User: The target is a NifU domain-containing protein from Porphyromonas: MTDLSSRVDEITTIISSYVRPQLQAHGGDIALLRVAGEQVFVKVSGSCQACPSLSSTIREVVQETLRGELGLPTLMVTVDDSVSDELIAEALRIIRK
The starting antibody Fv is: VH: EVQLVESGGGLVQPGGSLRLSCAASGYINGYSMMHWVRQAPGKGLEWIGGIQPKFETTIFSPKFKGRFTISADTSKNTAYLQMNSLRAEDTAVYYCARDSFRRKSAYWGQGTLVTVSS VL: DIQMTQSPSSLSASVGDRVTITCRASSSESVFLLHWYQQKPGKAPKLLIYSNTSKTSGVPSRFSGSRSGTDFTLTISSLQPEDFATYYCQQITDLWTFGQGTKVEIK

This is the structural model for those sequences.
Amino acid sequence: MTDLSSRVDEITTIISSYVRPQLQAHGGDIALLRVAGEQVFVKVSGSCQACPSLSSTIREVVQETLRGELGLPTLMVTVDDSVSDELIAEALRIIRK
Amino acid sequence: EVQLVESGGGLVQPGGSLRLSCAASGYINGYSMMHWVRQAPGKGLEWIGGIQPKFETTIFSPKFKGRFTISADTSKNTAYLQMNSLRAEDTAVYYCARDSFRRKSAYWGQGTLVTVSS
Amino acid sequence: DIQMTQSPSSLSASVGDRVTITCRASSSESVFLLHWYQQKPGKAPKLLIYSNTSKTSGVPSRFSGSRSGTDFTLTISSLQPEDFATYYCQQITDLWTFGQGTKVEIK
Repeated sequence: MTDLSSRVDEITTIISSYVRPQLQAHGGDIALLRVAGEQVFVKVSGSCQACPSLSSTIREVVQETLRGELGLPTLMVTVDDSVSDELIAEALRIIRK
Repeated sequence: EVQLVESGGGLVQPGGSLRLSCAASGYINGYSMMHWVRQAPGKGLEWIGGIQPKFETTIFSPKFKGRFTISADTSKNTAYLQMNSLRAEDTAVYYCARDSFRRKSAYWGQGTLVTVSS
Repeated sequence: DIQMTQSPSSLSASVGDRVTITCRASSSESVFLLHWYQQKPGKAPKLLIYSNTSKTSGVPSRFSGSRSGTDFTLTISSLQPEDFATYYCQQITDLWTFGQGTKVEIK
């Protein structure tokens, strides 16, 4: 079992340089939350988390990009796509207008 | 061993278009990025953008978005840079490049010269 | 957009001198991984230092990289005649940005 804690800077870099720009082009964003063992946890925010063509493949894109760049075929990515309290509040404000 | 070879450079008039190719040989992870970098004569290195060939996802330096597009053909292990509305300021050697976190290495082609002149 | 300010733009030094080249990032929160390249005339850039400090295969021990805050440094501890080249830093943390380069001339 490979421990990824020493590679957090590389993982952050791959996400921010290889993945994040694509999400930002569609009104979304991605950030590293944490690393534990061979698992990488990311948060996807903005409109892209509800986009069917991106949401179904975001985990795969991030996971396969990291596996390839780090040479770790067993690396696993978990996407936390919980709606933030700020997004809920903004949506309610728009609806009530 | 990974090798990158650019082609398609040449002389073109202002306002013209040109497509550069970057052919790769050896093992290339399709999820890894392939980047375009240019260097005007006597000037520094300037990142243009890149593509992840598997999903054809592209990123650009803000300076180059609009006139240039990047694409790939995974069946040929080739990335492309389409340059439109060329100006004299686009005269440069164009490189394709990638780094590898896994191998702690970088791979650059030899470059291809684009000259924009009337 | 991240900016890398590289200094000096050029320098002249004698064989055996210690040479220091610095790249400063516009924000430390946005840049924490940086590469150093050597480029000789007519050639593509050659990677010297991967990820701030890691020398790539075949790079002489006289080359070293370090980081302090937003400042990234390439040091050549004892300059040799073959070190005549232009050196570039490249931040890779958020997209790619190159410093403007440092031309090293041997007296």
How does it sit?

Reply: Numbering is sequential along each chain; H: and L: mark the antibody's heavy and light chains, and unprefixed residues are the target's. The light chain lies along a helix from D9 to S17. The heavy chain covers Y18 to Q22 and the stretch from V61 to G71, with H:F101 bridging I14 and E69. All structures and binding effects here are computed and would need experimental confirmation.

User: L:W96 has no steady hold on the target. Is L:W96->F bad news for binding?

Reply: No, predicted binding rises. The new ring rests against S17, perhaps because it fits where the bulkier indole cannot. This mutant becomes the incumbent, the best so far, on which further changes build.

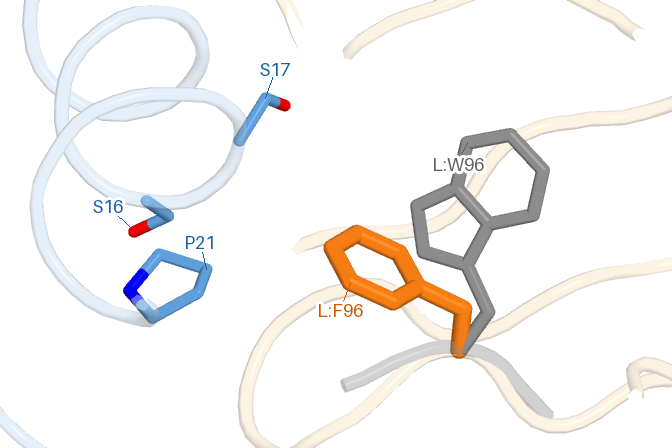
L:W96->F near S16, S17 and P21, with the old side chain gray, the new one orange and target residues blue. In every panel, a dashed line is a polar contact in that particular model; only those that persist from model to model count as bonds in the text.

User: H:S32 grazes Y18, and H:M33 leans on it. Could H:S32->V with H:M33->N weaken the interaction?

Reply: Yes, it likely weakens it greatly. No reliable pose emerges, so contacts cannot explain it, though losing methionine's nonpolar cover for Y18 may contribute.

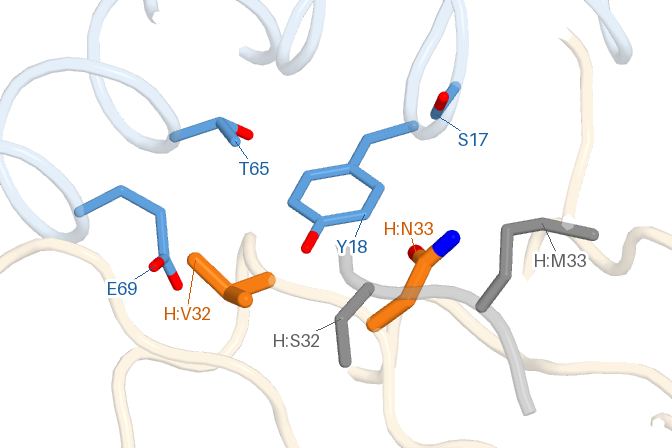
H:S32->V and H:M33->N beside S17, Y18, T65 and E69.

User: H:F101 touches T13, I14, Y18 and E69. Does H:F101->L, with H:S32->G near Y18, retain less affinity than the incumbent?

Reply: Yes, less is predicted. Glycine still grazes Y18. Leucine keeps T13 and I14 and gains a backbone hydrogen bond with E69, but both it and H:M33 lose Y18. Leaving that ring less covered may be the cost.

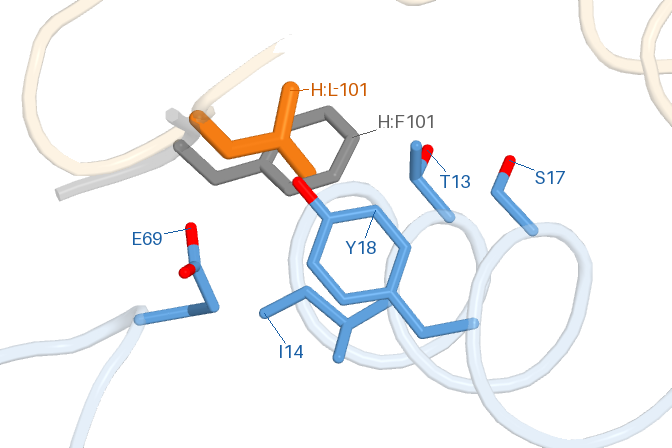
H:F101->L among T13, I14, Y18 and E69.

User: H:Y31 lies against E64 and T65, while H:D99 now has no steady contact. Which binds more tightly, the incumbent or H:Y31->S with H:D99->L?

Reply: The mutant, by prediction, and it becomes the incumbent. Serine hydrogen-bonds to the E64 backbone, leucine brushes E69, and H:M33 gains a backbone bond with E69. Shedding bulk or removing a negative charge near this acidic helix could each help.

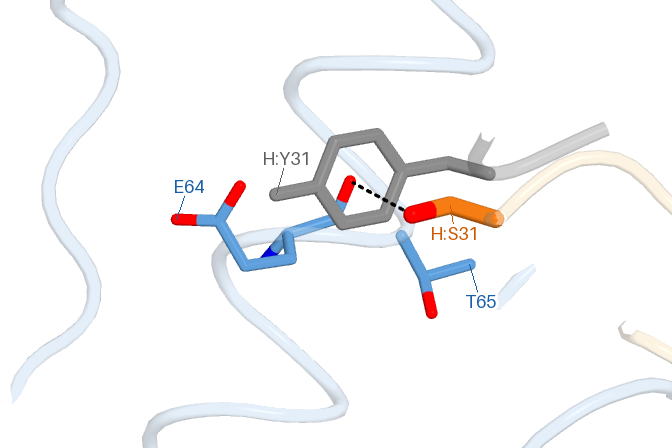
H:Y31->S beside E64 and T65.

User: H:R102 bonds backbone to backbone with E69 and touches L70 and G71. Is H:R102->G bad news?

Reply: Yes, predicted binding suffers. Glycine makes a backbone bond with R7 instead, and H:F101 loses E69. The long side chain probably helps hold this loop at the helix end.

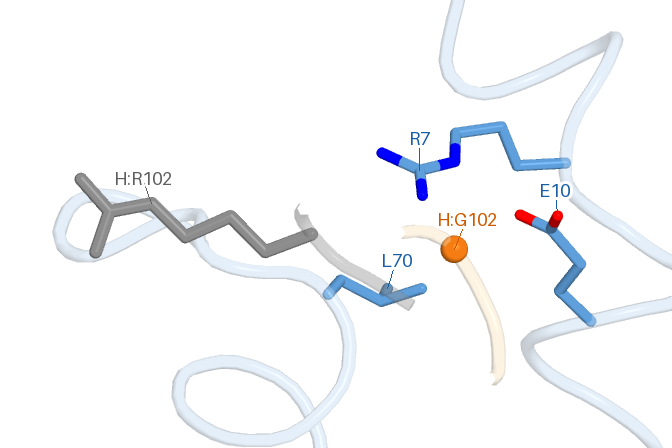
H:R102->G with R7, E10 and L70.

User: Framework residue L:Y50 hydrogen-bonds to E10, and L:T93 has a backbone bond with S16. Could L:Y50->W with L:T93->Y weaken the interaction?

Reply: Unlikely; it should strengthen it, and this becomes the incumbent. Tryptophan makes no steady contact, but tyrosine keeps the S16 bond and lays its ring there. L:I92 gains a backbone bond with S17, and L:F96 reaches Y18. A closer light-chain fit may outweigh the lost E10 bond, though neither change is isolated.

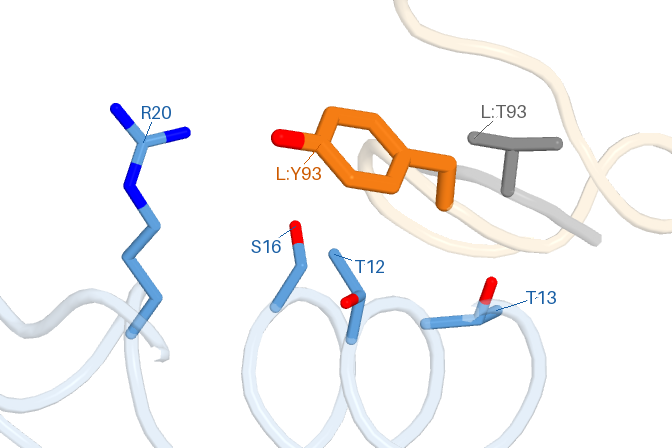
L:T93->Y near T12, T13, S16 and R20.

User: H:S31 now skims Y18, E64, T65 and E69, and H:S32 hydrogen-bonds to E69. Does H:S31->D with H:S32->R retain less affinity?

Reply: Yes, far less is predicted. Arginine forms a salt bridge with E69, but aspartate sits near the like-charged E64, and H:R102 loses E69 and G71. Repulsion and crowding plausibly outweigh the bridge.

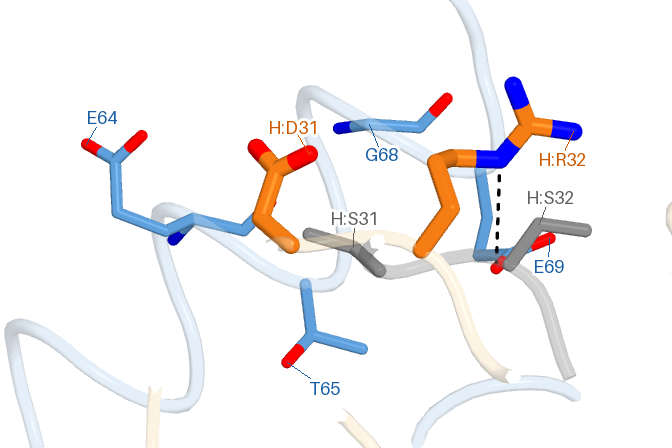
H:S31->D and H:S32->R facing E64, T65, G68 and E69.

User: L:L33 touches E10 and T13, and L:F96 touches S17 and Y18. Which binds more tightly, the incumbent or L:L33->V with L:F96->P?

Reply: The incumbent, in the prediction. Valine reaches only T13, proline has no steady contact, and L:I92 loses its S17 bond. The smaller side chains probably leave gaps.

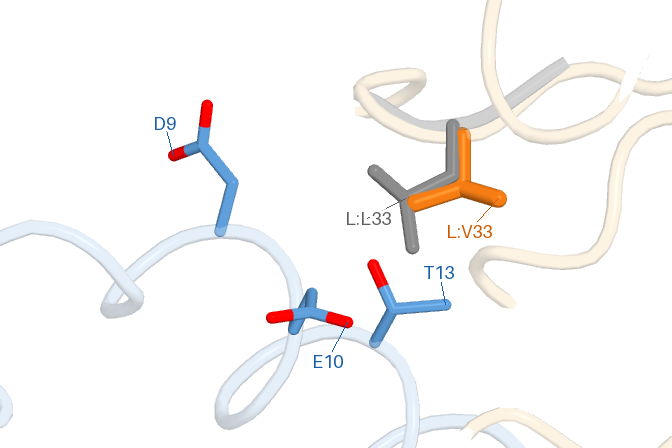
L:L33->V beside D9, E10 and T13.

User: At those same positions, is L:L33->M with L:F96->E bad news?

Reply: Yes, modelled binding suffers. Methionine keeps E10 and T13, while glutamate only grazes S17 and Y18. Replacing the ring with a charge looks the likelier cause.

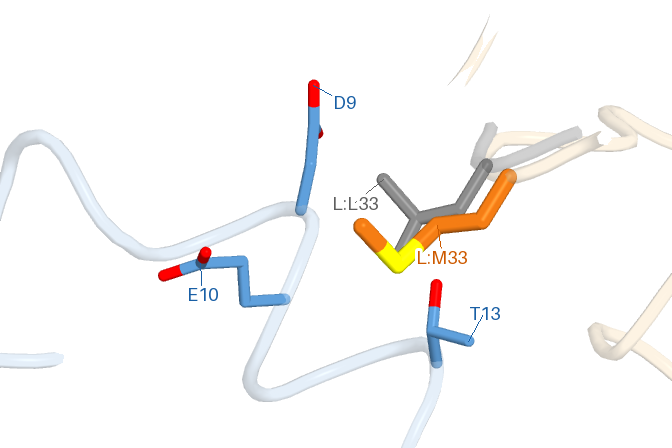
L:L33->M against D9, E10 and T13.

User: H:F101 now meets I14, Y18 and E69, and L:Y93 rests on S16. Could H:F101->L with L:Y93->Q weaken the interaction?

Reply: Yes, a large drop is predicted. Leucine again misses Y18. Glutamine keeps the S16 backbone bond without the ring's contact, and L:F32 loses D9. Both rings may supply useful flat surface, but their shares cannot be separated.

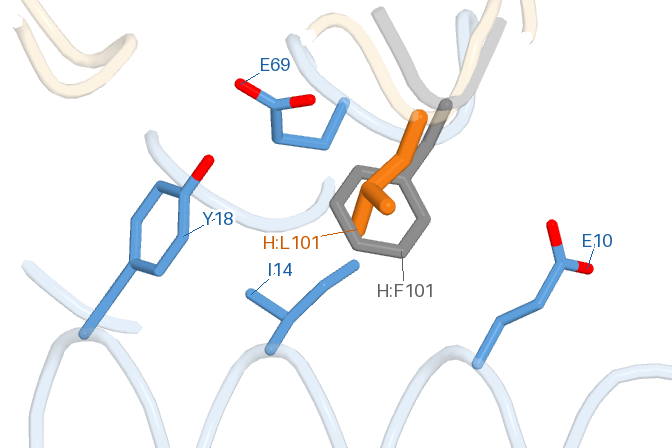
H:F101->L among E10, I14, Y18 and E69.

User: H:R102 holds the E69 backbone and touches G71. Does H:R102->K retain less affinity?

Reply: No, predicted affinity is about the same, so the incumbent stays. Lysine preserves both contacts, suggesting that either long, positive side chain serves.

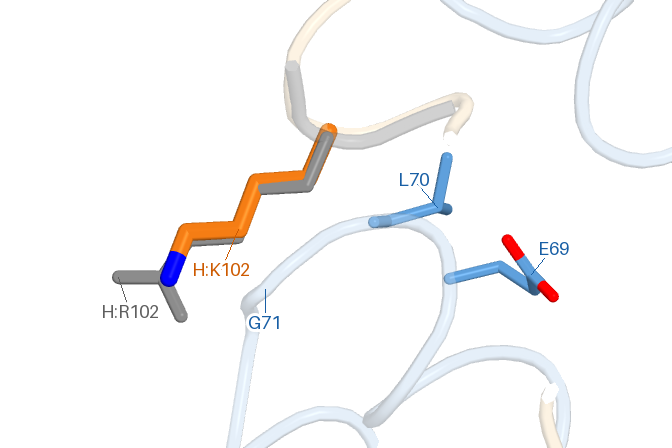
H:R102->K beside E69, L70 and G71.

User: L:F96 covers S17 and Y18. Which binds more tightly, the incumbent or L:F96->S?

Reply: The incumbent is expected to. Serine holds neither residue. With no other change involved, this supports the idea that the phenyl ring fills useful space.

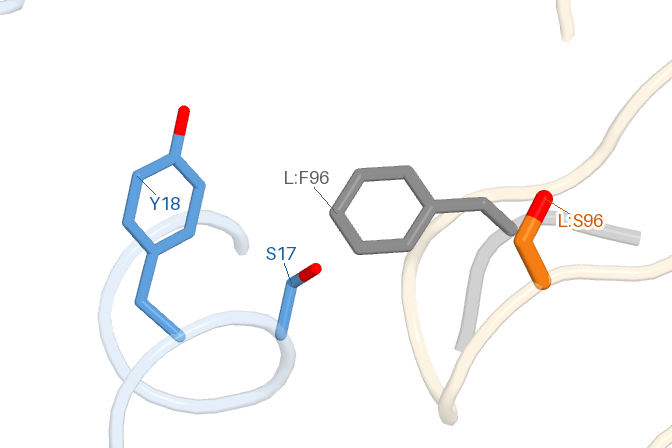
L:F96->S near S17 and Y18.

User: L:F32 sits against D9 and T12. Is L:F32->E bad news?

Reply: Yes, predicted binding falls. The ring's contacts give way to a negative charge beside D9, which probably repels it.

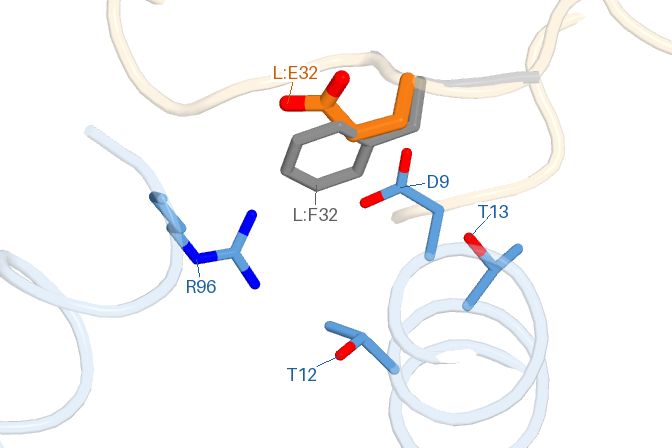
L:F32->E with the target's D9, T12, T13 and R96.

User: H:F55 lies on V61 and E64, and H:I59 on P21. Could H:F55->D with H:I59->A weaken the interaction?

Reply: Yes, it likely weakens it sharply. Alanine still meets P21, but aspartate merely brushes Q22. The H:K54 salt bridge with E64 and the H:Q52 hydrogen bond to T65 both go. An acid seems ill suited to nonpolar V61 and its acidic neighbours.

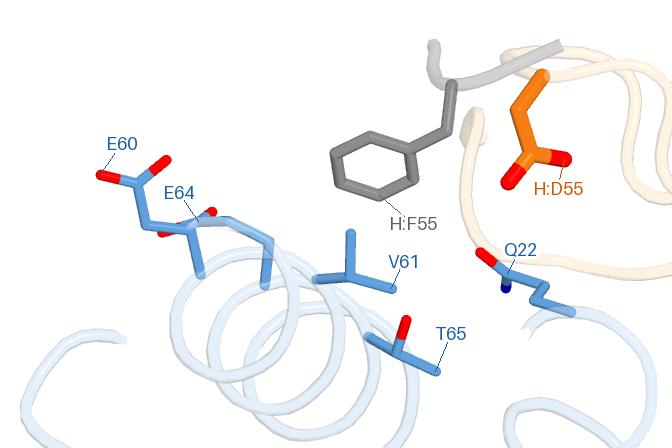
H:F55->D near Q22, E60, V61, E64 and T65.

User: With H:S31 skimming E64 and T65, and H:F55 on V61 and E64, does H:S31->G with H:F55->Y retain less affinity?

Reply: Yes, much less is predicted. Glycine stays in light contact and tyrosine adds E60, but H:S32 loses its E69 bond, and H:Q52 and H:F101 lose Y18. A looser loop or the added hydroxyl could shift the fit; the new residues' own contacts hardly explain the drop.

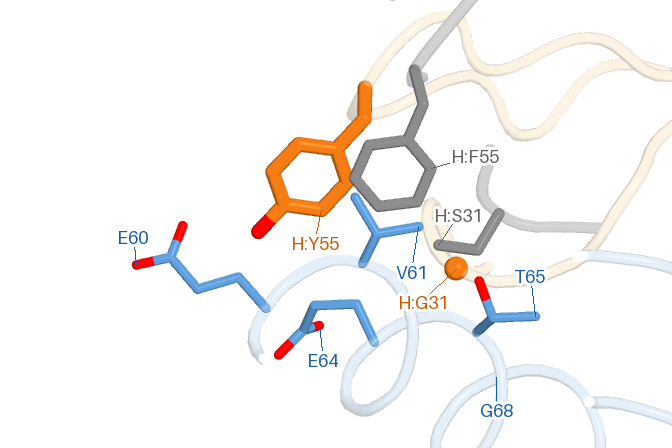
H:S31->G and H:F55->Y along E60, V61, E64, T65 and G68.

User: H:N29 brushes G68, and H:R102 holds E69 and G71. Which binds more tightly, the incumbent or H:N29->S with H:R102->T?

Reply: The incumbent, by prediction. Serine has no steady contact and threonine only grazes E69. The H:S32 bond to E69 and the H:K54 salt bridge also vanish. Threonine, like glycine, may lack the length or charge this spot favors.

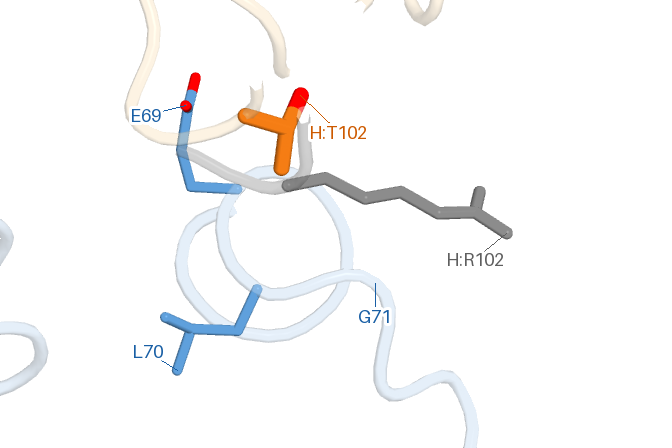
H:R102->T beside E69, L70 and G71.

User: L:L33 touches E10 and T13. Is L:L33->M alone bad news?

Reply: No, the prediction is neutral, and the incumbent stays. Methionine keeps T13, though the E10 contact and the L:I92 bond to S17 lapse. That points to L:F96->E as the problem in the earlier pair.

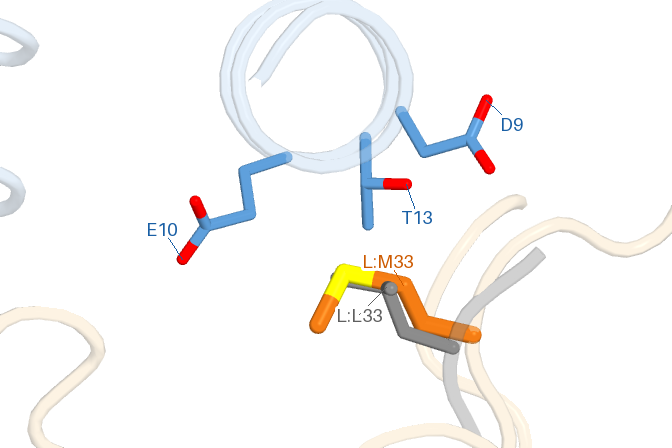
L:L33->M near D9, E10 and T13.

User: Which design is best overall?

Reply: The incumbent, carrying L:W96->F, H:Y31->S, H:D99->L, L:Y50->W and L:T93->Y. It has a confidently modelled interface and is predicted to bind far better than the start: VH: EVQLVESGGGLVQPGGSLRLSCAASGYINGSSMMHWVRQAPGKGLEWIGGIQPKFETTIFSPKFKGRFTISADTSKNTAYLQMNSLRAEDTAVYYCARLSFRRKSAYWGQGTLVTVSS VL: DIQMTQSPSSLSASVGDRVTITCRASSSESVFLLHWYQQKPGKAPKLLIWSNTSKTSGVPSRFSGSRSGTDFTLTISSLQPEDFATYYCQQIYDLFTFGQGTKVEIK

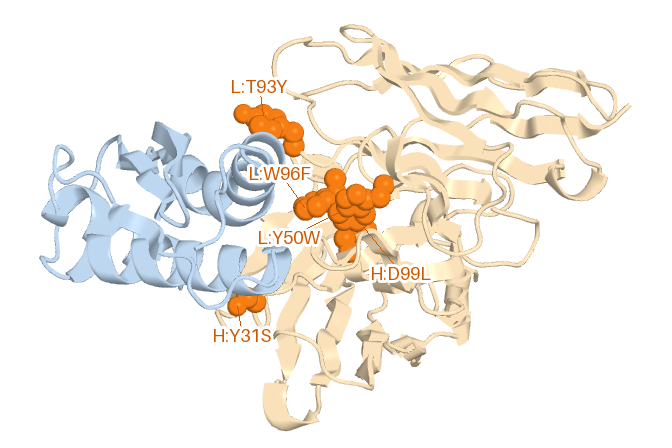
The final complex, with the target pale blue, the binder pale orange and side chains that differ from the start as orange spheres.

User: What does this target want from a binder?

Reply: The predictions favor nonpolar cover from D9 to Y18: phenylalanine at L:32 and L:96, and leucine or methionine at L:33. At H:102 they favor arginine or lysine, preserving the backbone bond with E69.

Evidence from paired changes is less certain. It favors H:M33 and H:F101 around Y18, L:Y93 on S16, H:F55 on V61, and small serines at H:31 and H:32, with H:Q52 bonded to T65 and H:K54 to E64.

The predictions disfavor acids facing D9 or E64, shortening H:102, and trading interface phenylalanines for smaller or polar residues. Bigger is not always better, though: at L:96, phenylalanine is favored over tryptophan.